Scientist: The target is a Mur ligase domain-containing protein from Buchnera aphidicola.

Target sequence: MNTINIKTHNFFKKKSFNNIHFIGIGGSGMNGIALILLQLGYKISGSDILKTEITKKLIKLGAIVYFNHSKKNIKNIDLIVISSSISLNNEEIIEGKKKKFLYY

Starting minibinder: MSRLKGEEDPLILDADLEELEREFGSEEEIIEELARRYREAIREGDRDVDAVPDEESENHARFMYELYLEAKALQ

A model of the two together, with the target as the first chain:
């Protein structure tokens, strides 16, 4: 019954949030959002330590999933989404910060 | 180099919406907190947050929340 609001979706596209990287992409709150964004045509990448059926599904649908946390994973990214459970010592967070990143 | 100033650096968003639902009792409160986090992310990236229209932060917040609701409905 919920539908994505056209105005807010168009705003997100207009701000050029097209390449979105999820740190902890297999997490329960993250993977559903990632799946929907894939269906909407966004370029999705993510990282997670664990290989699960969820991460396999994300890959089959076109996401790039890294099973490590490495600064090399952060390239051509417009928006990085993190779970609050991810440590601030994570290499990808640190690399995002070096690229003039924006934090919560 | 060629992407130093005025270029699109990534925006980092803490979007643990399950946690936000536990902490806040209403959609309005959740939207408001997400909008606050967007503005803070802009400020921490040394961008002029005062030049960001209130509508921009609200649109970002509403989109993230709508994604979360849709994701929950599919589970």
């Amino acid at each position: 019954m919920n539908t994505i609001n056209i105005k807010t979706h168009n705003f997100f596209k207009k701000k050029s949030f097209n390449n979105i990287h999820f740190i902890g992409i297999g997490g329960s709150g993250m993977n559903g959002i990632a799946l929907i964004l894939l269906q909407l045509g966004y370029k999705i990448s993510g990282s997670d330590i664990l290989k699960t059926e969820i991460t396999k599904k994300l890959i089959k649908l076109g996401a790039i999933v890294y099973f490590n946390h490495s600064k090399k994973n952060i390239k051509n990214i417009d928006l990085i989404v993190i779970s609050s459970s991810i440590s601030l010592n994570n290499e990808e967070i640190i690399e995002g910060k070096k690229k003039k990143f924006l934090y919560y | 180099m060629s992407r130093l100033k005025g270029e699109e650096d990534p925006l980092i968003l803490d979007a643990d919406l399950e946690e936000l639902e536990r902490e806040f009792g209403s959609e309005e409160e959740i939207i408001e907190e997400l909008a606050r986090r967007y503005r803070e992310a802009i400020r921490e990236g040394d961008r002029d947050v005062d030049a960001v229209p209130d509508e921009e932060s609200e649109n970002h917040a509403r989109f993230m929340y709508e994604l979360y609701l849709e994701a929950k409905a599919l589970q």

All structures and changes in binding here are predictions, not measurements.

The first step is L13Q, in the binder's strand, where L13 makes backbone hydrogen bonds with target I80 and I82. What happens?

Colleague: The edit is predicted to weaken binding, and the binder can no longer be placed reliably. Glutamine has the same backbone groups, so the pairing probably also depends on a nonpolar side chain.

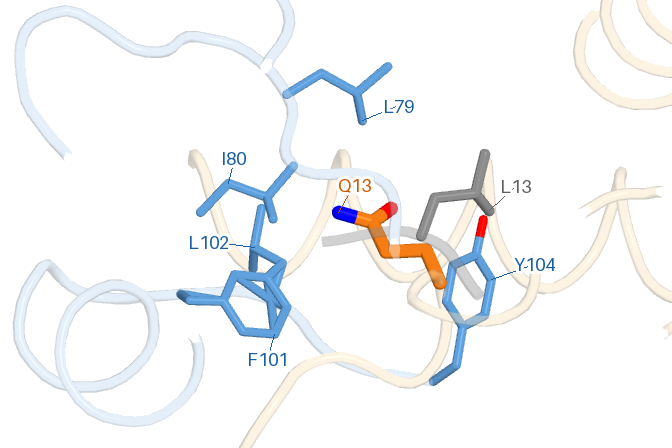
L13Q overlaid on the earlier design's pose near target L79, I80 and L102, with the old side chain gray, the new one orange and target residues blue. The close-ups each come from a single predicted structure, whose polar contacts are dashed; the text goes by what most predictions agree on, which may be fewer bonds.

Scientist: On the same strand, L11 touches target F17 and pairs with the backbone of D78 and I80. What about L11K?

Colleague: That is computed to be unfavorable, with no dependable bound structure. A charged lysine is likely a poor substitute for leucine against an aromatic ring.

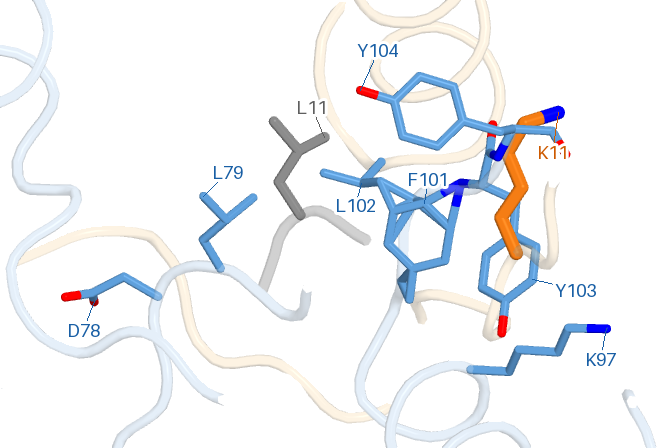
L11K overlaid on the earlier design's pose near target D78, L79 and K97.

Scientist: I42, in the binder's second helix, has no consistent target contact. How does I42A fare?

Colleague: It is predicted to diminish binding, and the docking becomes uncertain. Contacts don't explain this, though isoleucine may support the binder's own fold.

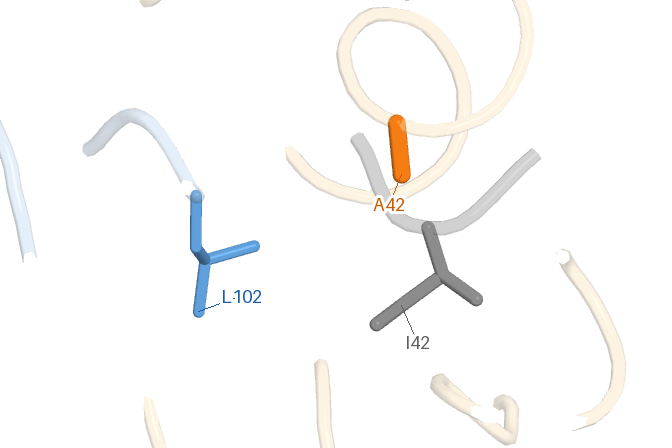
I42A with target L102.

Scientist: E56, in the binder's third helix, lies against target F11 and forms a salt bridge with K15. What does E56K do?

Colleague: The charge reversal is predicted to weaken binding. No clear complex emerges, plausibly because attraction to target K15 turns into repulsion.

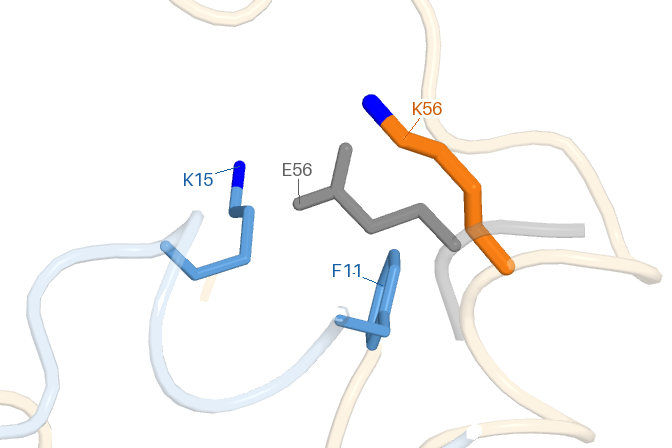
E56K with target F11 and K15.

Scientist: Back at binder I42, which lacks a regular target partner, what about I42R?

Colleague: Arginine is computed to be unfavorable, again leaving the placement unresolved. Since both a small and a charged replacement lose, hydrophobic bulk seems useful here. The starting design remains the running best.

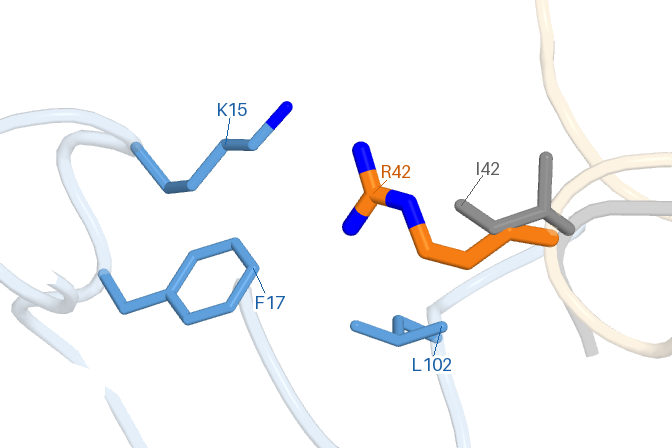
I42R with target K15, F17 and L102.

Scientist: D9, in the loop before the binder's strand, rests against target K100. What comes of D9P?

Colleague: It is predicted to boost binding greatly and joins the running best. P9 touches both target K99 and K100, and binder D14 gains contact with target I82, although binder E66 loses its hydrogen bond to target T8. Proline restricts the backbone, so it may hold the loop ready for strand pairing.

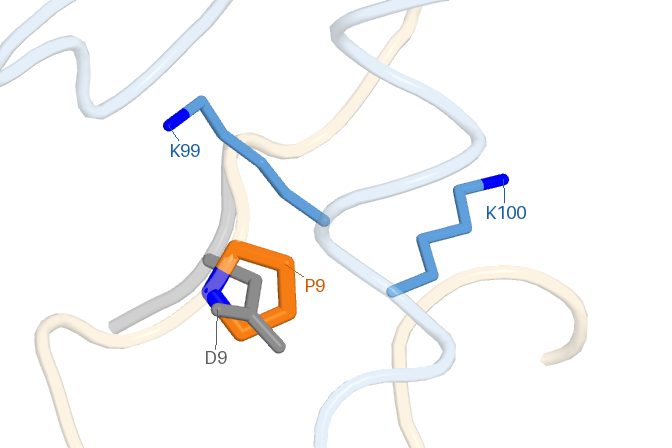
D9P with target K99 and K100.

Scientist: Its neighbor P10 now nestles among target I77, I80, G96 and K99. And P10A?

Colleague: That edit is predicted to weaken binding sharply. Of those partners, alanine keeps only I80, and binder D14 loses target I82. The proline ring probably supplies both nonpolar surface and rigidity.

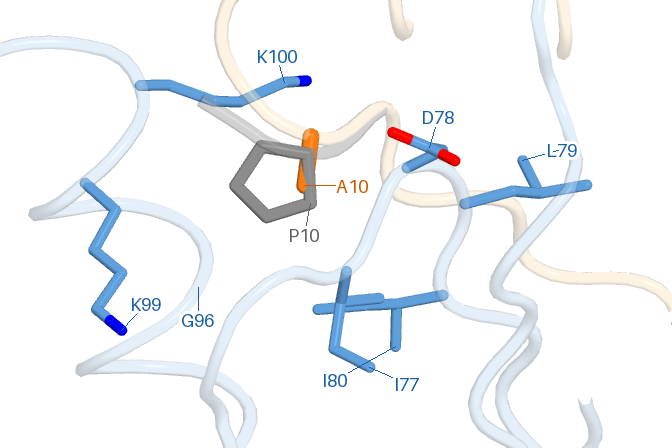
P10A with target I77, I80, G96 and K99.

Scientist: In the binder's third helix, L67 meets target I4, I33, I36 and L37. How does L67F compare?

Colleague: It is computed to be highly unfavorable, with no trustworthy bound arrangement. This aliphatic patch may fit leucine too closely to accept a larger, rigid ring.

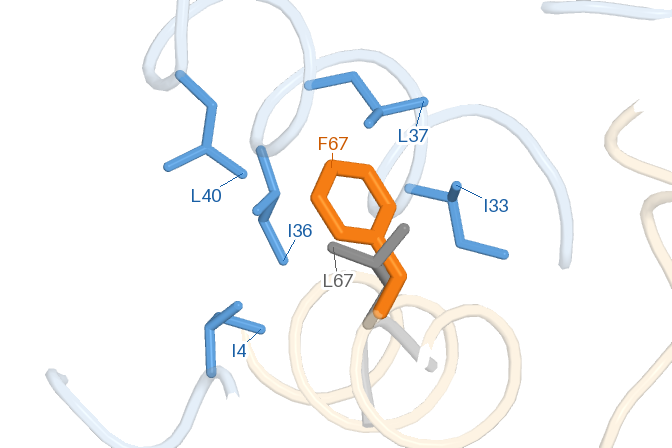
L67F overlaid on the earlier design's pose near target I4, I33, I36 and L37.

Scientist: The next step combines D46G and H60F. Binder D46 sits in a loop without lasting target contact, while H60, in the third helix, touches target F12. What is the result?

Colleague: Together they are predicted to strengthen binding, and both carry forward. The G46 backbone hydrogen-bonds to target Y104, and F60 reaches target F11, F12, F17 and L79. Binder L17 also picks up target I33, and binder E66 regains its bond to target T8. Phenylalanine plausibly suits the hydrophobic cluster, and glycine may let the loop turn, but neither edit can be credited alone.

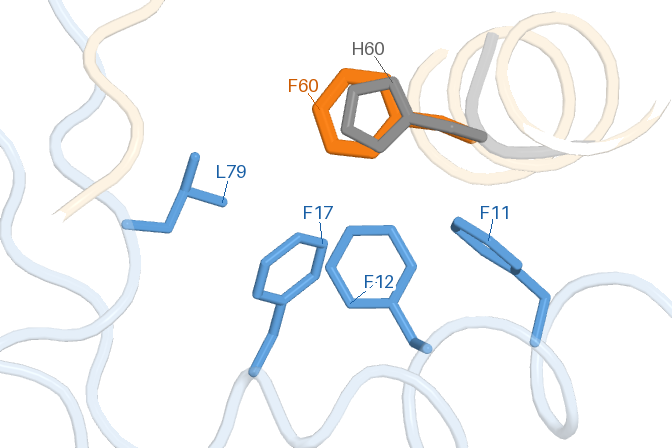
H60F with target F11, F12, F17 and L79.

Scientist: Just past the binder's strand, A15 pairs with the backbone of target I82. What does A15F give?

Colleague: It is predicted to diminish binding. F15 keeps the pairing and adds target I33 and V81, but binder P10, D14 and L17 lose target D78, S83 and I33, respectively. The ring may win its contacts by displacing its neighbors.

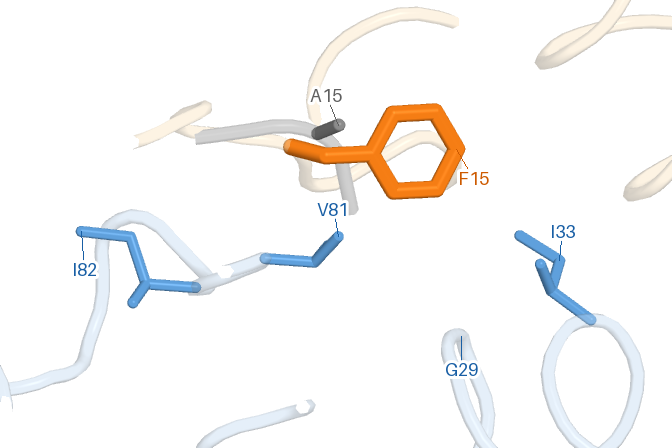
A15F with target I33, V81 and I82.

Scientist: Binder strand residue D14 lies along target I82, S83 and S84, hydrogen-bonding to the S84 backbone. What about D14G?

Colleague: Removing the side chain is computed to be unfavorable. Glycine only grazes target I82, and binder E19 loses a hydrogen bond to target S84, although binder D16 gains one. Aspartate probably secures this polar loop, while glycine may also loosen the strand.

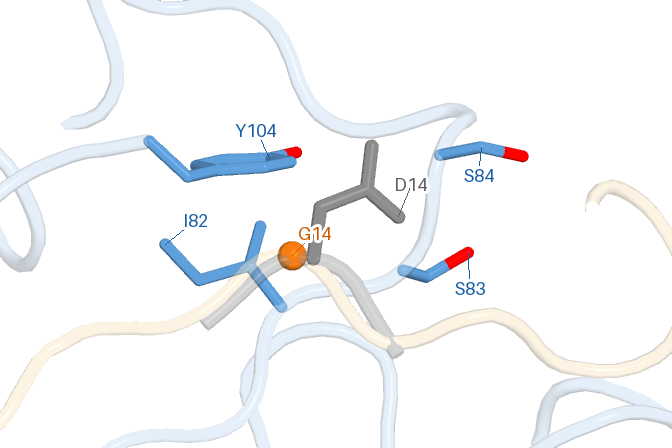
D14G with target I82, S83 and S84.

Scientist: In the running best, loop residue P10 contacts target I77, D78, I80, G96 and K99. How does P10L do?

Colleague: Leucine is predicted to weaken binding. It trades target K99 for L79, and despite new hydrogen bonds from binder D16, binder P9, L11 and D14 lose contacts. Taken with alanine, this suggests that proline's shape matters beyond its nonpolar surface.

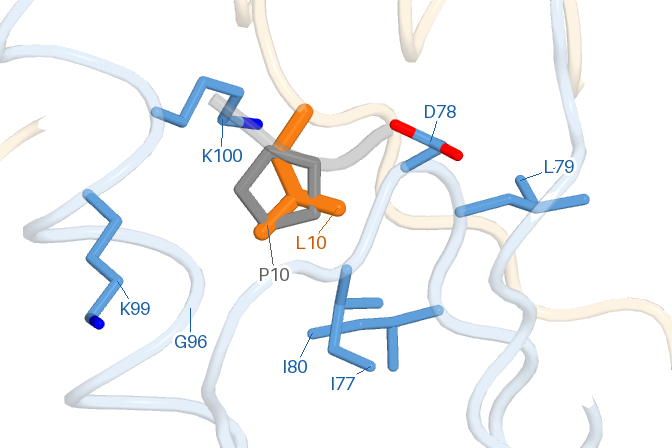
P10L with target I77, D78, L79, I80 and G96.

Scientist: I12, on the binder's strand, sits against target I80, G96 and K97. What happens with I12T?

Colleague: Predicted binding is essentially unchanged, so I12 stays. Threonine keeps target I80 and K97 and swaps G96 for I82. Nearby, binder D14 and D16 gain hydrogen bonds while P9 and P10 shed some contact. Threonine is beta-branched like isoleucine, which may preserve the strand.

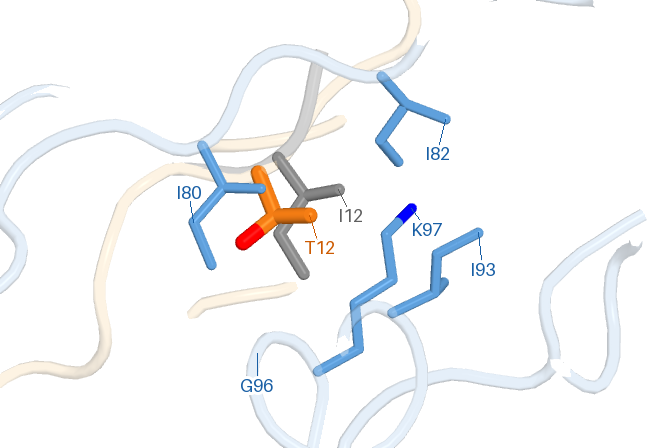
I12T with target I80, I82, G96 and K97.

Scientist: Binder L13 still pairs with the backbone of target I80 and I82. And L13I?

Colleague: This is computed to be favorable and enters the running best. The backbone bonds persist, while binder L4 gains target L102 and binder P9 loses target Y103. Those shifts explain little. Isoleucine's preference for strands may help, and unlike glutamine it keeps the site nonpolar.

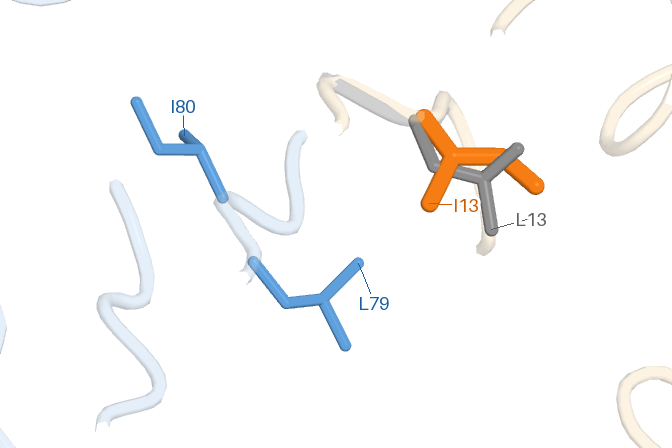
L13I with target L79 and I80.

Scientist: E18, in the binder's first helix, hydrogen-bonds to target S28. What does E18Q change?

Colleague: The edit is computed to be about neutral and is not kept. Glutamine also bonds to target S28, suggesting that this contact needs no charge.

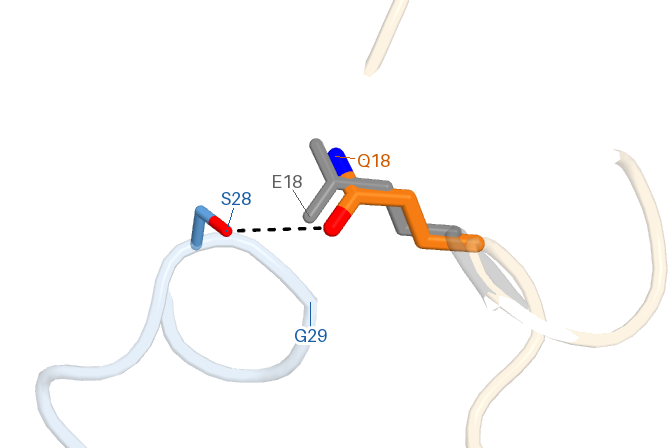
E18Q with target S28 and G29.

Scientist: M64, in the binder's third helix, just brushes target F12 and I33. What about M64V?

Colleague: It is predicted to diminish binding. Valine retains only a faint contact with target I33. Its shorter reach and poorer fit to a helical backbone could both contribute.

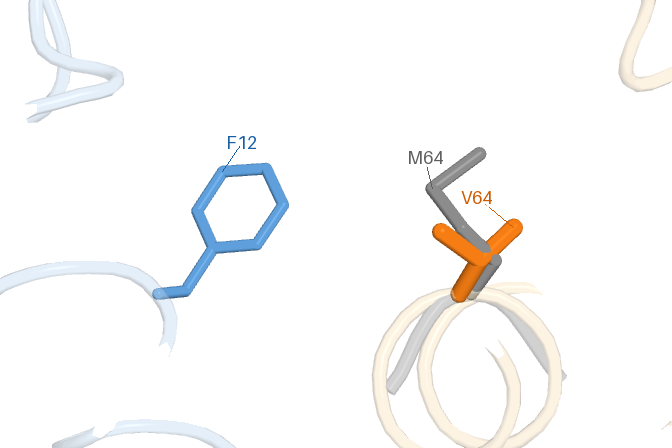
M64V with target F12.

Scientist: G45, in the binder's second helix, makes no persistent target contact. How does G45A fare?

Colleague: Alanine is predicted to boost binding and is carried forward. It only skims target K100 and Y104, but binder E7 gains contacts with target K75 and N76 and a salt bridge with K99. Binder L4 and L11 lose target L102 and L79, respectively. Alanine may steady the helix and indirectly position the loop carrying E7.

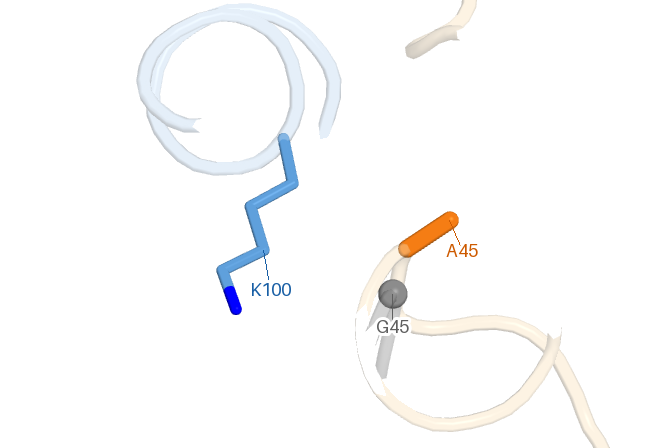
G45A with target K100.

Scientist: Beside it, binder E44 hydrogen-bonds through its backbone to target K100. What comes of E44Y?

Colleague: That is computed to be strongly unfavorable. The backbone bond survives and binder D14 gains a bond to target S84, but binder E7 loses its hold on target K75 and N76. The link is unclear, though a negative charge may suit this lysine-rich surface better than a bulky ring.

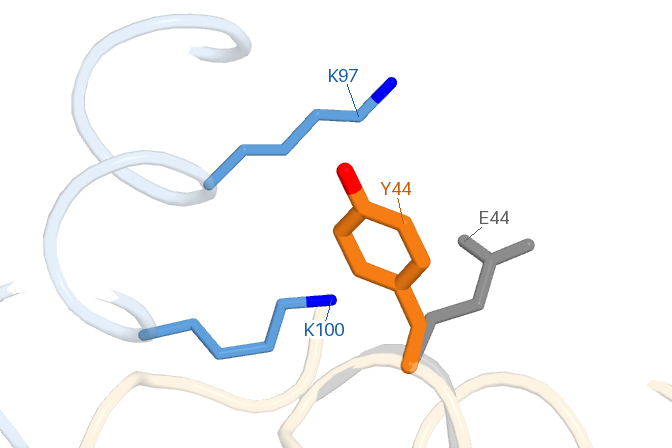
E44Y with target K97 and K100.

Scientist: On the binder's strand, I13 has backbone bonds to target I80 and I82. What does I13R do?

Colleague: It is predicted to weaken binding severely. The pairing disappears, arginine lies near the positive target K97, and the binder shifts, with its I12 and M64 meeting target Y104 and its E7 leaving target K75 and N76. Charge repulsion and the loss of a nonpolar side chain probably both disrupt the strand.

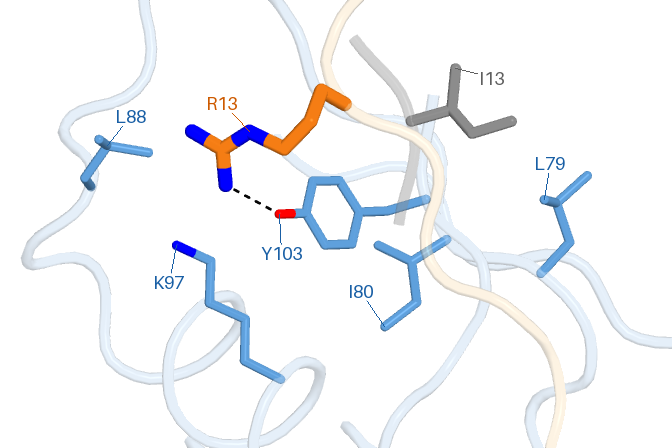
I13R with target L79, I80 and K97.

Scientist: Which design is best overall?

Colleague: The one carrying D9P, L13I, G45A, D46G and H60F. Together these are predicted to strengthen binding greatly over the start, with a confidently modelled interface.

Its sequence: MSRLKGEEPPLIIDADLEELEREFGSEEEIIEELARRYREAIREAGRDVDAVPDEESENFARFMYELYLEAKALQ

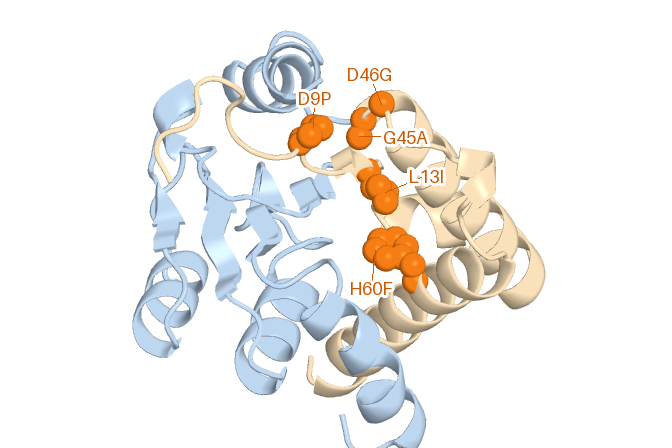
The whole final complex, with the target pale blue, the binder pale orange and side chains that differ from the start as orange spheres.

Scientist: What does this target want from a binder?

Colleague: The predictions favor backbone pairing from binder positions 11, 13 and 15 to target D78, I80 and I82. On the binder, that goes with leucine at 11, isoleucine at 13 and a small residue at 15, preceded by prolines at 9 and 10. Binder D14 suits the target's S83 and S84 loop, while binder position 12 tolerates threonine and 18 can hydrogen-bond without a charge.

They also favor a third helix that covers the target's hydrophobic face, with binder L67 against target I33, I36 and L37, methionine at 64, and an acid at 56 for target K15. Binder F60, near target F17 and L79, is favored in combination with G46. The second helix does best with I42, E44 and A45, despite little side-chain contact.

On the binder side, the predictions argue against positive charge at 11, 13, 42 or 56, glutamine at 13, and aromatic bulk at 15, 44 or 67. They also disfavor replacing P10 or trimming the side chains at 14, 42 and 64.